Researcher: The target is a bacterial chorismate mutase, possibly one domain of it: MELLKPYRARIDALDDKIVDLLVERAGIIAEVGHLKAREGIPAILQDRVDQVRERNAARAAEKGLDPDLVRALYAMLIQWSCDLEEQIKAEKAA

The starting binder is a nanobody: QVQLVESGGGLVQAGGSLRLSCAASGFTGIPIIDYWYRQAPGKEREWVAAISIYLGTTRYADSVKGRFTISRDNAKNTVYLQMNSLKPEDTAVYYCNVEAINRRMRLEDYWGQGTQVTVSA

Predicted starting complex, target first:
Amino acid sequence: MELLKPYRARIDALDDKIVDLLVERAGIIAEVGHLKAREGIPAILQDRVDQVRERNAARAAEKGLDPDLVRALYAMLIQWSCDLEEQIKAEKAA
Amino acid sequence: QVQLVESGGGLVQAGGSLRLSCAASGFTGIPIIDYWYRQAPGKEREWVAAISIYLGTTRYADSVKGRFTISRDNAKNTVYLQMNSLKPEDTAVYYCNVEAINRRMRLEDYWGQGTQVTVSA
Repeated sequence: MELLKPYRARIDALDDKIVDLLVERAGIIAEVGHLKAREGIPAILQDRVDQVRERNAARAAEKGLDPDLVRALYAMLIQWSCDLEEQIKAEKAA
Repeated sequence: QVQLVESGGGLVQAGGSLRLSCAASGFTGIPIIDYWYRQAPGKEREWVAAISIYLGTTRYADSVKGRFTISRDNAKNTVYLQMNSLKPEDTAVYYCNVEAINRRMRLEDYWGQGTQVTVSA
């Protein structure tokens, strides 16, 4: 559909940025995981997990985006991040 | 295909300097930390330096602190090791190593072929 092509290109550009940010987020989480392993800090801090989920949901609400959508999105991101941090802890404890 | 290409090795007199480079390409995961290791003949490979790609923090083995500097050019996807005040004890094959997260959320290490550094008395 030629009429939609320029708008699909804009959405694709936004999705590219989102993926880039997810990659950067994952990299920082992994590098922090190495720091935690060196300093003997637990990989998962549940109060921080809850804070991240609810902070972003509240920010979504402030911007007029459905906070439950953002809460669900961050629940998945947090689970992935916790799994990664546990793997790093396991790899470095050996 | 992941490729790590070291360069900059050579022969230098004690007290001299060399700069090693490691150009990286072809990753299918997320690179997170660049390392330099070295291995002298008949010895086990030892860690020399590390730089965190996203955090930018650096760490060094005690034997090289104050003499070696690790840095990274993100645009060129290249890590460097500036080696100053070289000693005969620094003679080794130097390897770059990149640690990455693969698609199965596991750490993987990729290694270059190494570049020889020889420091004469």

Where do they meet?

Modeller: On a helical surface with two patches. The binder's CDR1 and CDR2 loops face target residues Val23 to Arg38, while CDR3 mainly covers target Trp80 to Lys92. Numbering is sequential along each chain and follows no antibody scheme. All structures and binding effects here are computed predictions, not experimental findings.

Researcher: The first step combines I33A, S52T and R106M. Binder Ile33 rests on target His34, Ser52 touches target Glu31, and Arg106 forms a salt bridge with target Glu91. What happens to binding?

Modeller: It is predicted to decrease, so the starting design remains the current lead. Thr52 gains a hydrogen bond to Glu31, but Ala33 loses His34 and Met106 only grazes target Gln87. The lost packing and charge pairing may outweigh the new bond, though their effects cannot be separated.

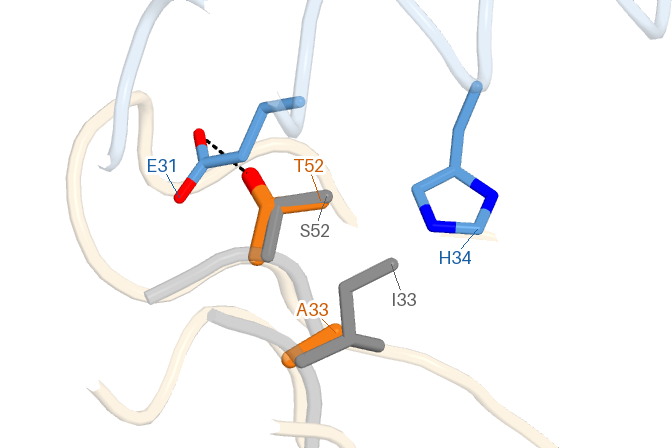
S52T and I33A near target Glu31 and His34, with old side chains gray, new ones orange and target residues blue. Dashes in these pictures mark polar contacts in a single prediction; a bond that most other predictions lack is treated as absent in the text.

Researcher: Binder Glu99 hydrogen-bonds to target His34 and makes a salt bridge with target Lys92. Does E99Y make this a weaker binder?

Modeller: Yes, far weaker in the prediction, and it is dropped. No reliable bound arrangement emerges. Tyrosine is bulky and neutral, so it probably cannot stand in for a carboxylate that serves both partners.

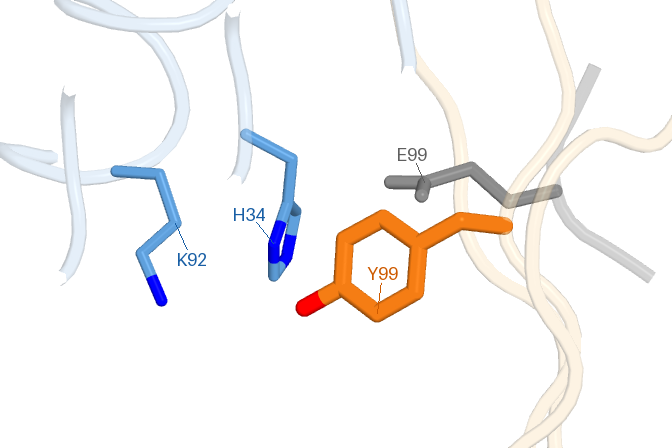
E99Y beside target His34 and Lys92.

Researcher: Binder Ile53 hydrogen-bonds through its backbone to target Glu31, and Leu107 lies against target Ile88 and Glu91. Is I53H with L107Y favourable or unfavourable?

Modeller: Strongly unfavourable, as modelled, so neither is kept. The variant cannot be placed with confidence. Both replacements put rings where aliphatic side chains sit, and either might fit poorly.

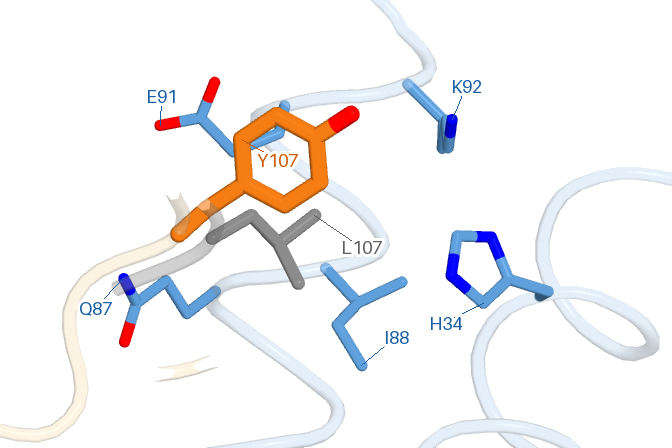
L107Y with target His34, Gln87, Ile88, Glu91 and Lys92.

Researcher: Suppose I32S is swapped in, where binder Ile32 sits against target Ala30. Would that be an upgrade?

Modeller: No, a large predicted downgrade, and Ile32 stays. The new contacts are uncertain, but a small polar serine would plausibly cover the alanine's methyl group much less well than isoleucine does.

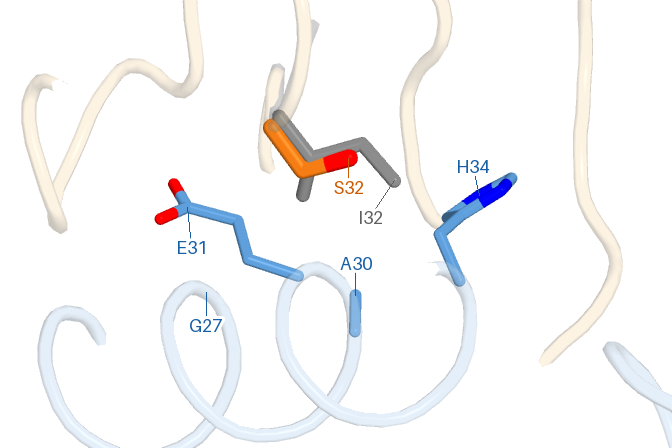
I32S near target Gly27, Ala30, Glu31 and His34.

Researcher: Binder Tyr35 just brushes target His34, while Ile101 touches target Ala30 and Leu84. What happens with Y35H and I101V?

Modeller: Computed binding decreases, and the current lead stands. His35 has no lasting contact, and Val101 keeps Leu84 but loses Ala30. Two smaller side chains may leave the interface looser, though neither is tested alone.

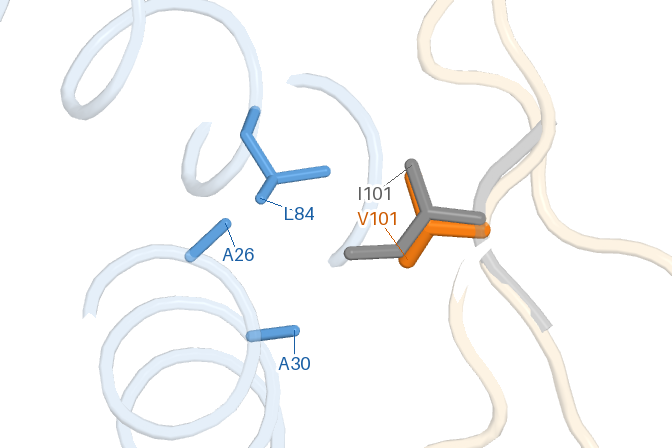
I101V among target Ala26, Ala30 and Leu84.

Researcher: Back at binder Ile33, against target His34, does I33V alone weaken binding?

Modeller: Yes, it is predicted to, so it is set aside. Val33 only skims target Glu31 and His34. Valine is one carbon smaller than isoleucine, which suggests that this position needs enough reach to meet the histidine ring.

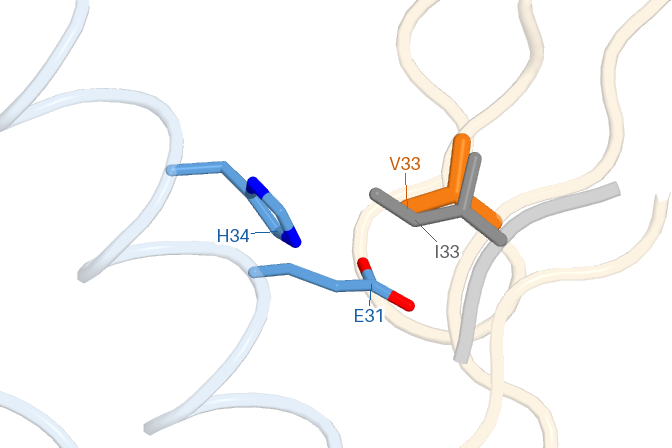
I33V beside target Glu31 and His34.

Researcher: Binder Ser52 touches target Glu31. Binder Met105 lies on target Trp80 and Leu84, with a backbone hydrogen bond to target Gln87. Are S52E and M105Q together favourable or unfavourable?

Modeller: Favourable in the prediction, and this becomes the current lead. Gln105 keeps both packing partners and hydrogen-bonds to the backbone of Trp80, while the Gln87 bond goes. Glutamine is about as long as methionine but has a polar tip, which may explain the gain. Glu52 still touches Glu31, bringing like charges close, and binder Leu55 stops packing against that residue. Neither change looks helpful, but the step does not show which replacement deserves the credit.

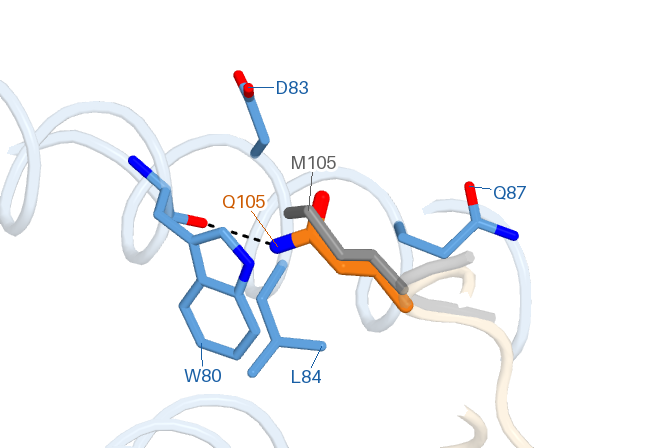
M105Q with target Trp80, Asp83, Leu84 and Gln87.

Researcher: Binder Leu55 now rests on target Ile28 and hydrogen-bonds through its backbone to target Glu31. Would L55I be an upgrade?

Modeller: No, more of a wash in the model, so Leu55 is retained. Ile55 makes the same contacts, probably because either isomer offers a suitable nonpolar surface and the backbone bond needs no particular side chain.

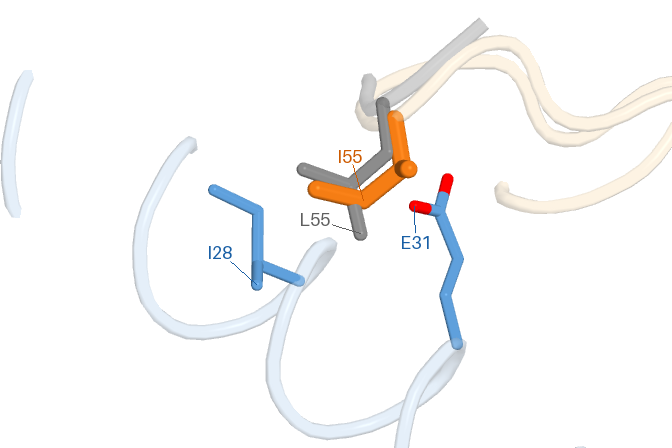
L55I beside target Ile28 and Glu31.

Researcher: What happens to binding with I33L, at the binder's contact with target His34?

Modeller: It is expected to stay about level, and the current lead is unchanged. Leu33 still lies against His34. This fits the idea that reach matters more here than branching: leucine and isoleucine maintain the contact, while valine and alanine fall short.

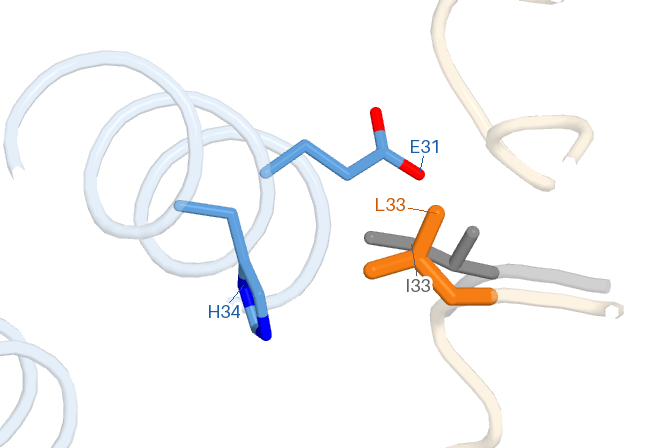
I33L near target Glu31 and His34.

Researcher: Binder Arg59 lies against target Arg38 despite their like charges. Binder Arg106 now only grazes target Gln87 and Glu91, and Leu107 contacts target Ile88 and Glu91. Do R59T, R106Y and L107I make a weaker binder?

Modeller: Yes, weaker as computed, and none is carried forward. Thr59 has no stable contact, Tyr106 settles on Gln87, and Ile107 keeps only Ile88. Binder Leu55 also regains its packing with target Glu31. The packing lost at positions 59 and 107 may cost more than relieving the repulsion gains.

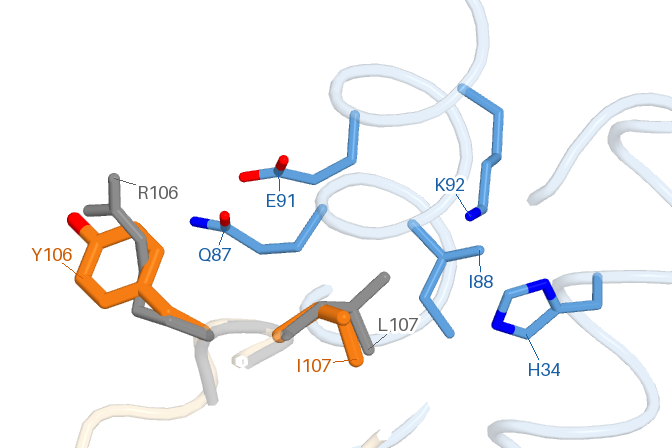
L107I and R106Y with target His34, Gln87, Ile88, Glu91 and Lys92.

Researcher: Binder Ile32 covers target Ala30, the Ile53 backbone bonds to target Glu31, and Arg59 meets target Arg38. Is combining I32P, I53M and R59N favourable or unfavourable?

Modeller: Very unfavourable, by prediction, so the current lead holds. There is no dependable structure to read contacts from. Proline restricts the backbone and could distort CDR1, but the other replacements may contribute too.

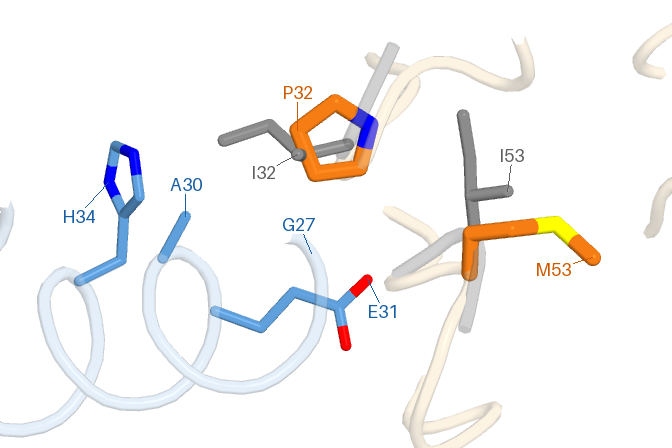
I32P and I53M, laid onto the earlier design's pose, near target Gly27, Ala30, Glu31 and His34.

Researcher: Binder Glu52 touches target Glu31. Binder Tyr54 spreads across target Glu24, Gly27, Ile28 and Glu31, with a backbone bond to the last. Suppose E52T and Y54D go in. Is that an upgrade?

Modeller: No, a steep downgrade in predicted binding, and both are discarded. How this variant would sit is unclear. Aspartate removes a broad ring and brings negative charge toward two target glutamates, a plausible penalty, although E52T is not ruled out.

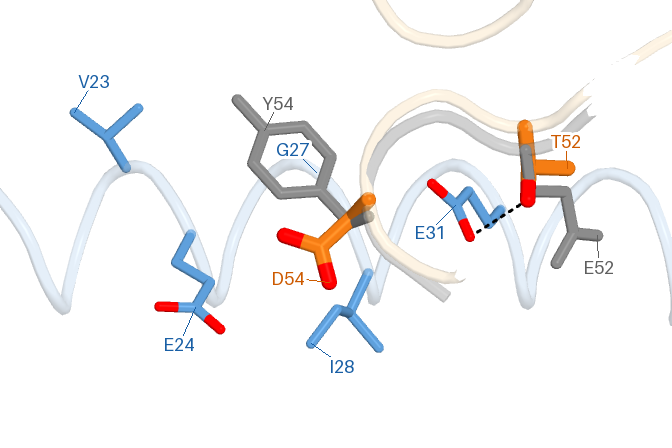
Y54D and E52T with target Val23, Glu24, Gly27, Ile28 and Glu31.

Researcher: Binder Ile30 touches target Val23, Leu55 contacts target Ile28 and Glu31, and Asn102 has no regular partner on the target. What happens with I30M, L55V and N102G?

Modeller: Modelled binding increases, and all three enter the current lead. Met30 reaches target Ala26 as well as Val23. Val55 preserves the Ile28 packing and the backbone bond to Glu31, and Gly102 makes no persistent contact. The longer, flexible methionine may cover more nonpolar surface, though glycine could also help CDR3 bend into place.

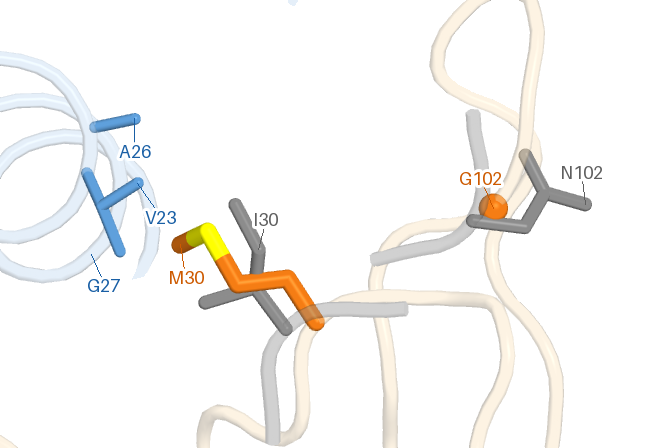
I30M and N102G, shown with target Val23, Ala26 and Gly27.

Researcher: Binder Ile53 contributes its backbone hydrogen bond to target Glu31. Does I53Y weaken binding?

Modeller: Yes, the prediction is weaker, so Ile53 stays. Tyr53 makes the same bond, and the contacts do not explain the loss. Histidine and methionine here also appear in variants that fare worse, so isoleucine may help shape the loop.

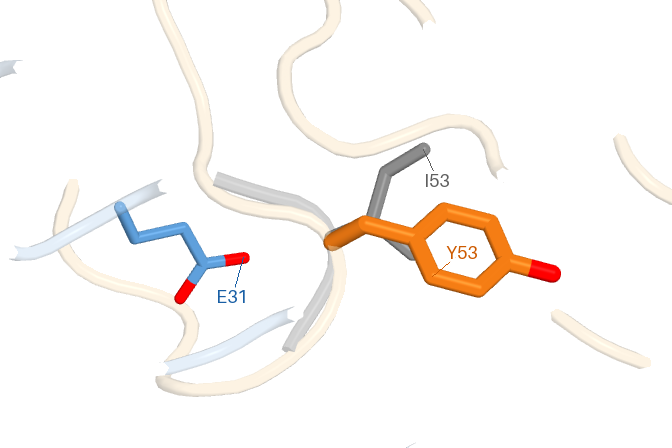
I53Y beside target Glu31.

Researcher: Binder Tyr54 now covers target Glu24, Gly27 and Glu31, keeping its backbone bond. Binder Gln105 lies against target Trp80, Asp83 and Leu84 and bonds to the Trp80 backbone. Is Y54M with Q105S favourable or unfavourable?

Modeller: Highly unfavourable in the model, and neither is adopted. Met54 retains the old contacts and adds target Ile28. Ser105 hydrogen-bonds to Trp80 and, through its backbone, to target Gln87, but loses its packing. Elsewhere, binder Met30 gains packing with target Gly27, and Val55 with target Glu31. Serine may be too short, or methionine a poor substitute for a flat ring despite touching the same residues.

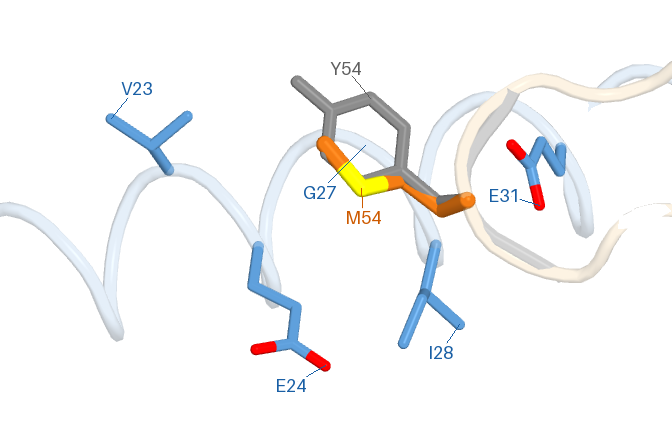
Y54M with target Val23, Glu24, Gly27, Ile28 and Glu31.

Researcher: Binder Ile33 meets target His34, and Ile101 spans target Ala30 and Leu84. Would swapping in I33V and I101V be an upgrade?

Modeller: No, a computed downgrade, leaving the current lead in place. Val33 hardly reaches His34 and Val101 keeps only Leu84, although binder Met30 picks up target Gly27. I33V is already unfavourable alone, so it could account for the loss without any effect from I101V.

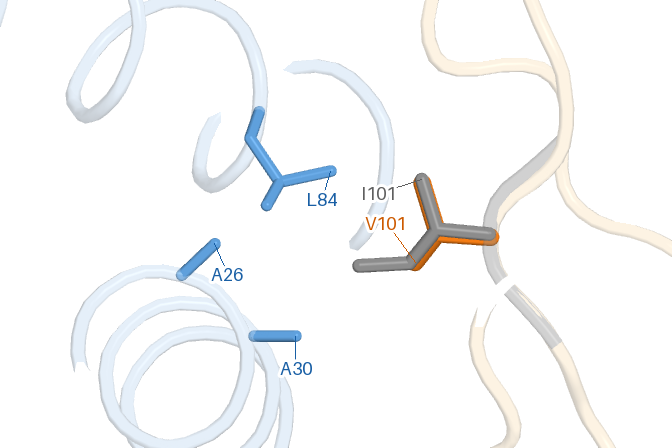
I101V near target Ala26, Ala30 and Leu84.

Researcher: With binder Ile101 still on target Ala30 and Leu84, what does I101L do to binding?

Modeller: Predicted binding increases, and this becomes the current lead. Leu101 keeps Leu84 and loses Ala30, while binder Glu99 gains packing against target His34. Valine also loses Ala30, so that contact alone cannot explain the outcomes. Leucine branches farther from the backbone, which may fit Leu84 better or let neighbouring residues settle.

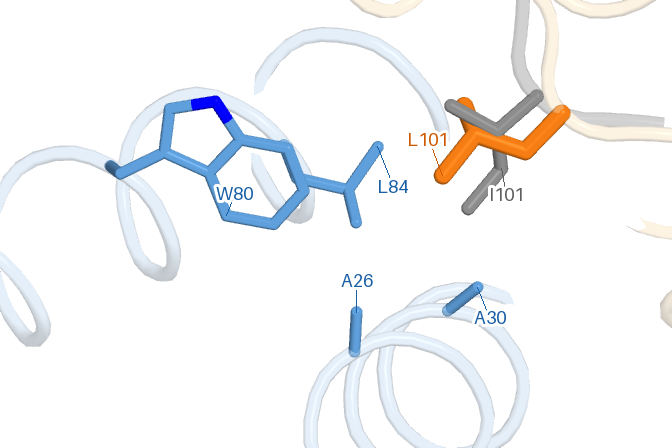
I101L among target Ala26, Ala30, Trp80 and Leu84.

Researcher: Which design is best overall?

Modeller: The one carrying I30M, S52E, L55V, I101L, N102G and M105Q. It is predicted to bind far better than the start, with a confidently modelled interface: QVQLVESGGGLVQAGGSLRLSCAASGFTGMPIIDYWYRQAPGKEREWVAAIEIYVGTTRYADSVKGRFTISRDNAKNTVYLQMNSLKPEDTAVYYCNVEALGRRQRLEDYWGQGTQVTVSA

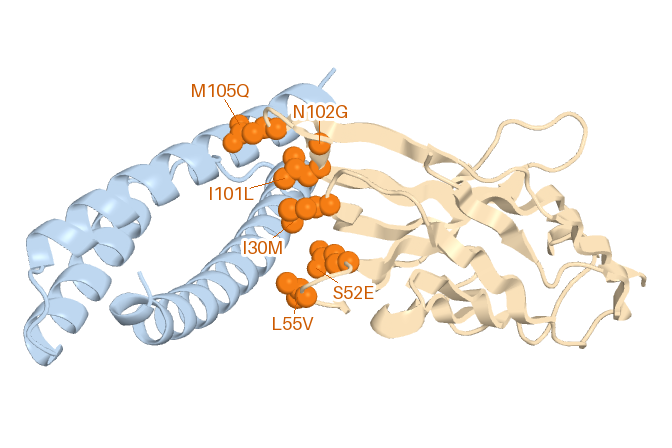
The whole final complex, with the target pale blue, the binder pale orange and side chains that differ from the start as orange spheres.

Researcher: What does this target want from a binder?

Modeller: On the first patch, the predictions favour nonpolar side chains with enough reach: binder Ile32 on target Ala30, isoleucine or leucine at 33 on target His34, and possibly Met30 across target Val23 and Ala26. The backbone of binder residues 53 to 55 holds target Glu31. Isoleucine is preferred at 53 and probably tyrosine at 54, while 55 accepts several branched nonpolar residues.

In CDR3, they favour Glu99 between target His34 and Lys92, and Leu101 on target Leu84. Gln105, which combines packing with hydrogen bonds to the backbones of target Trp80 and Leu84, and Leu107 on target Ile88 and Glu91 also look useful, though neither is tested alone.

The predictions argue against shortening binder position 33, putting serine at 32, or putting tyrosine at 53 or 99. Less directly, they discourage proline at 32, negative charge at 54 and a short side chain at 105.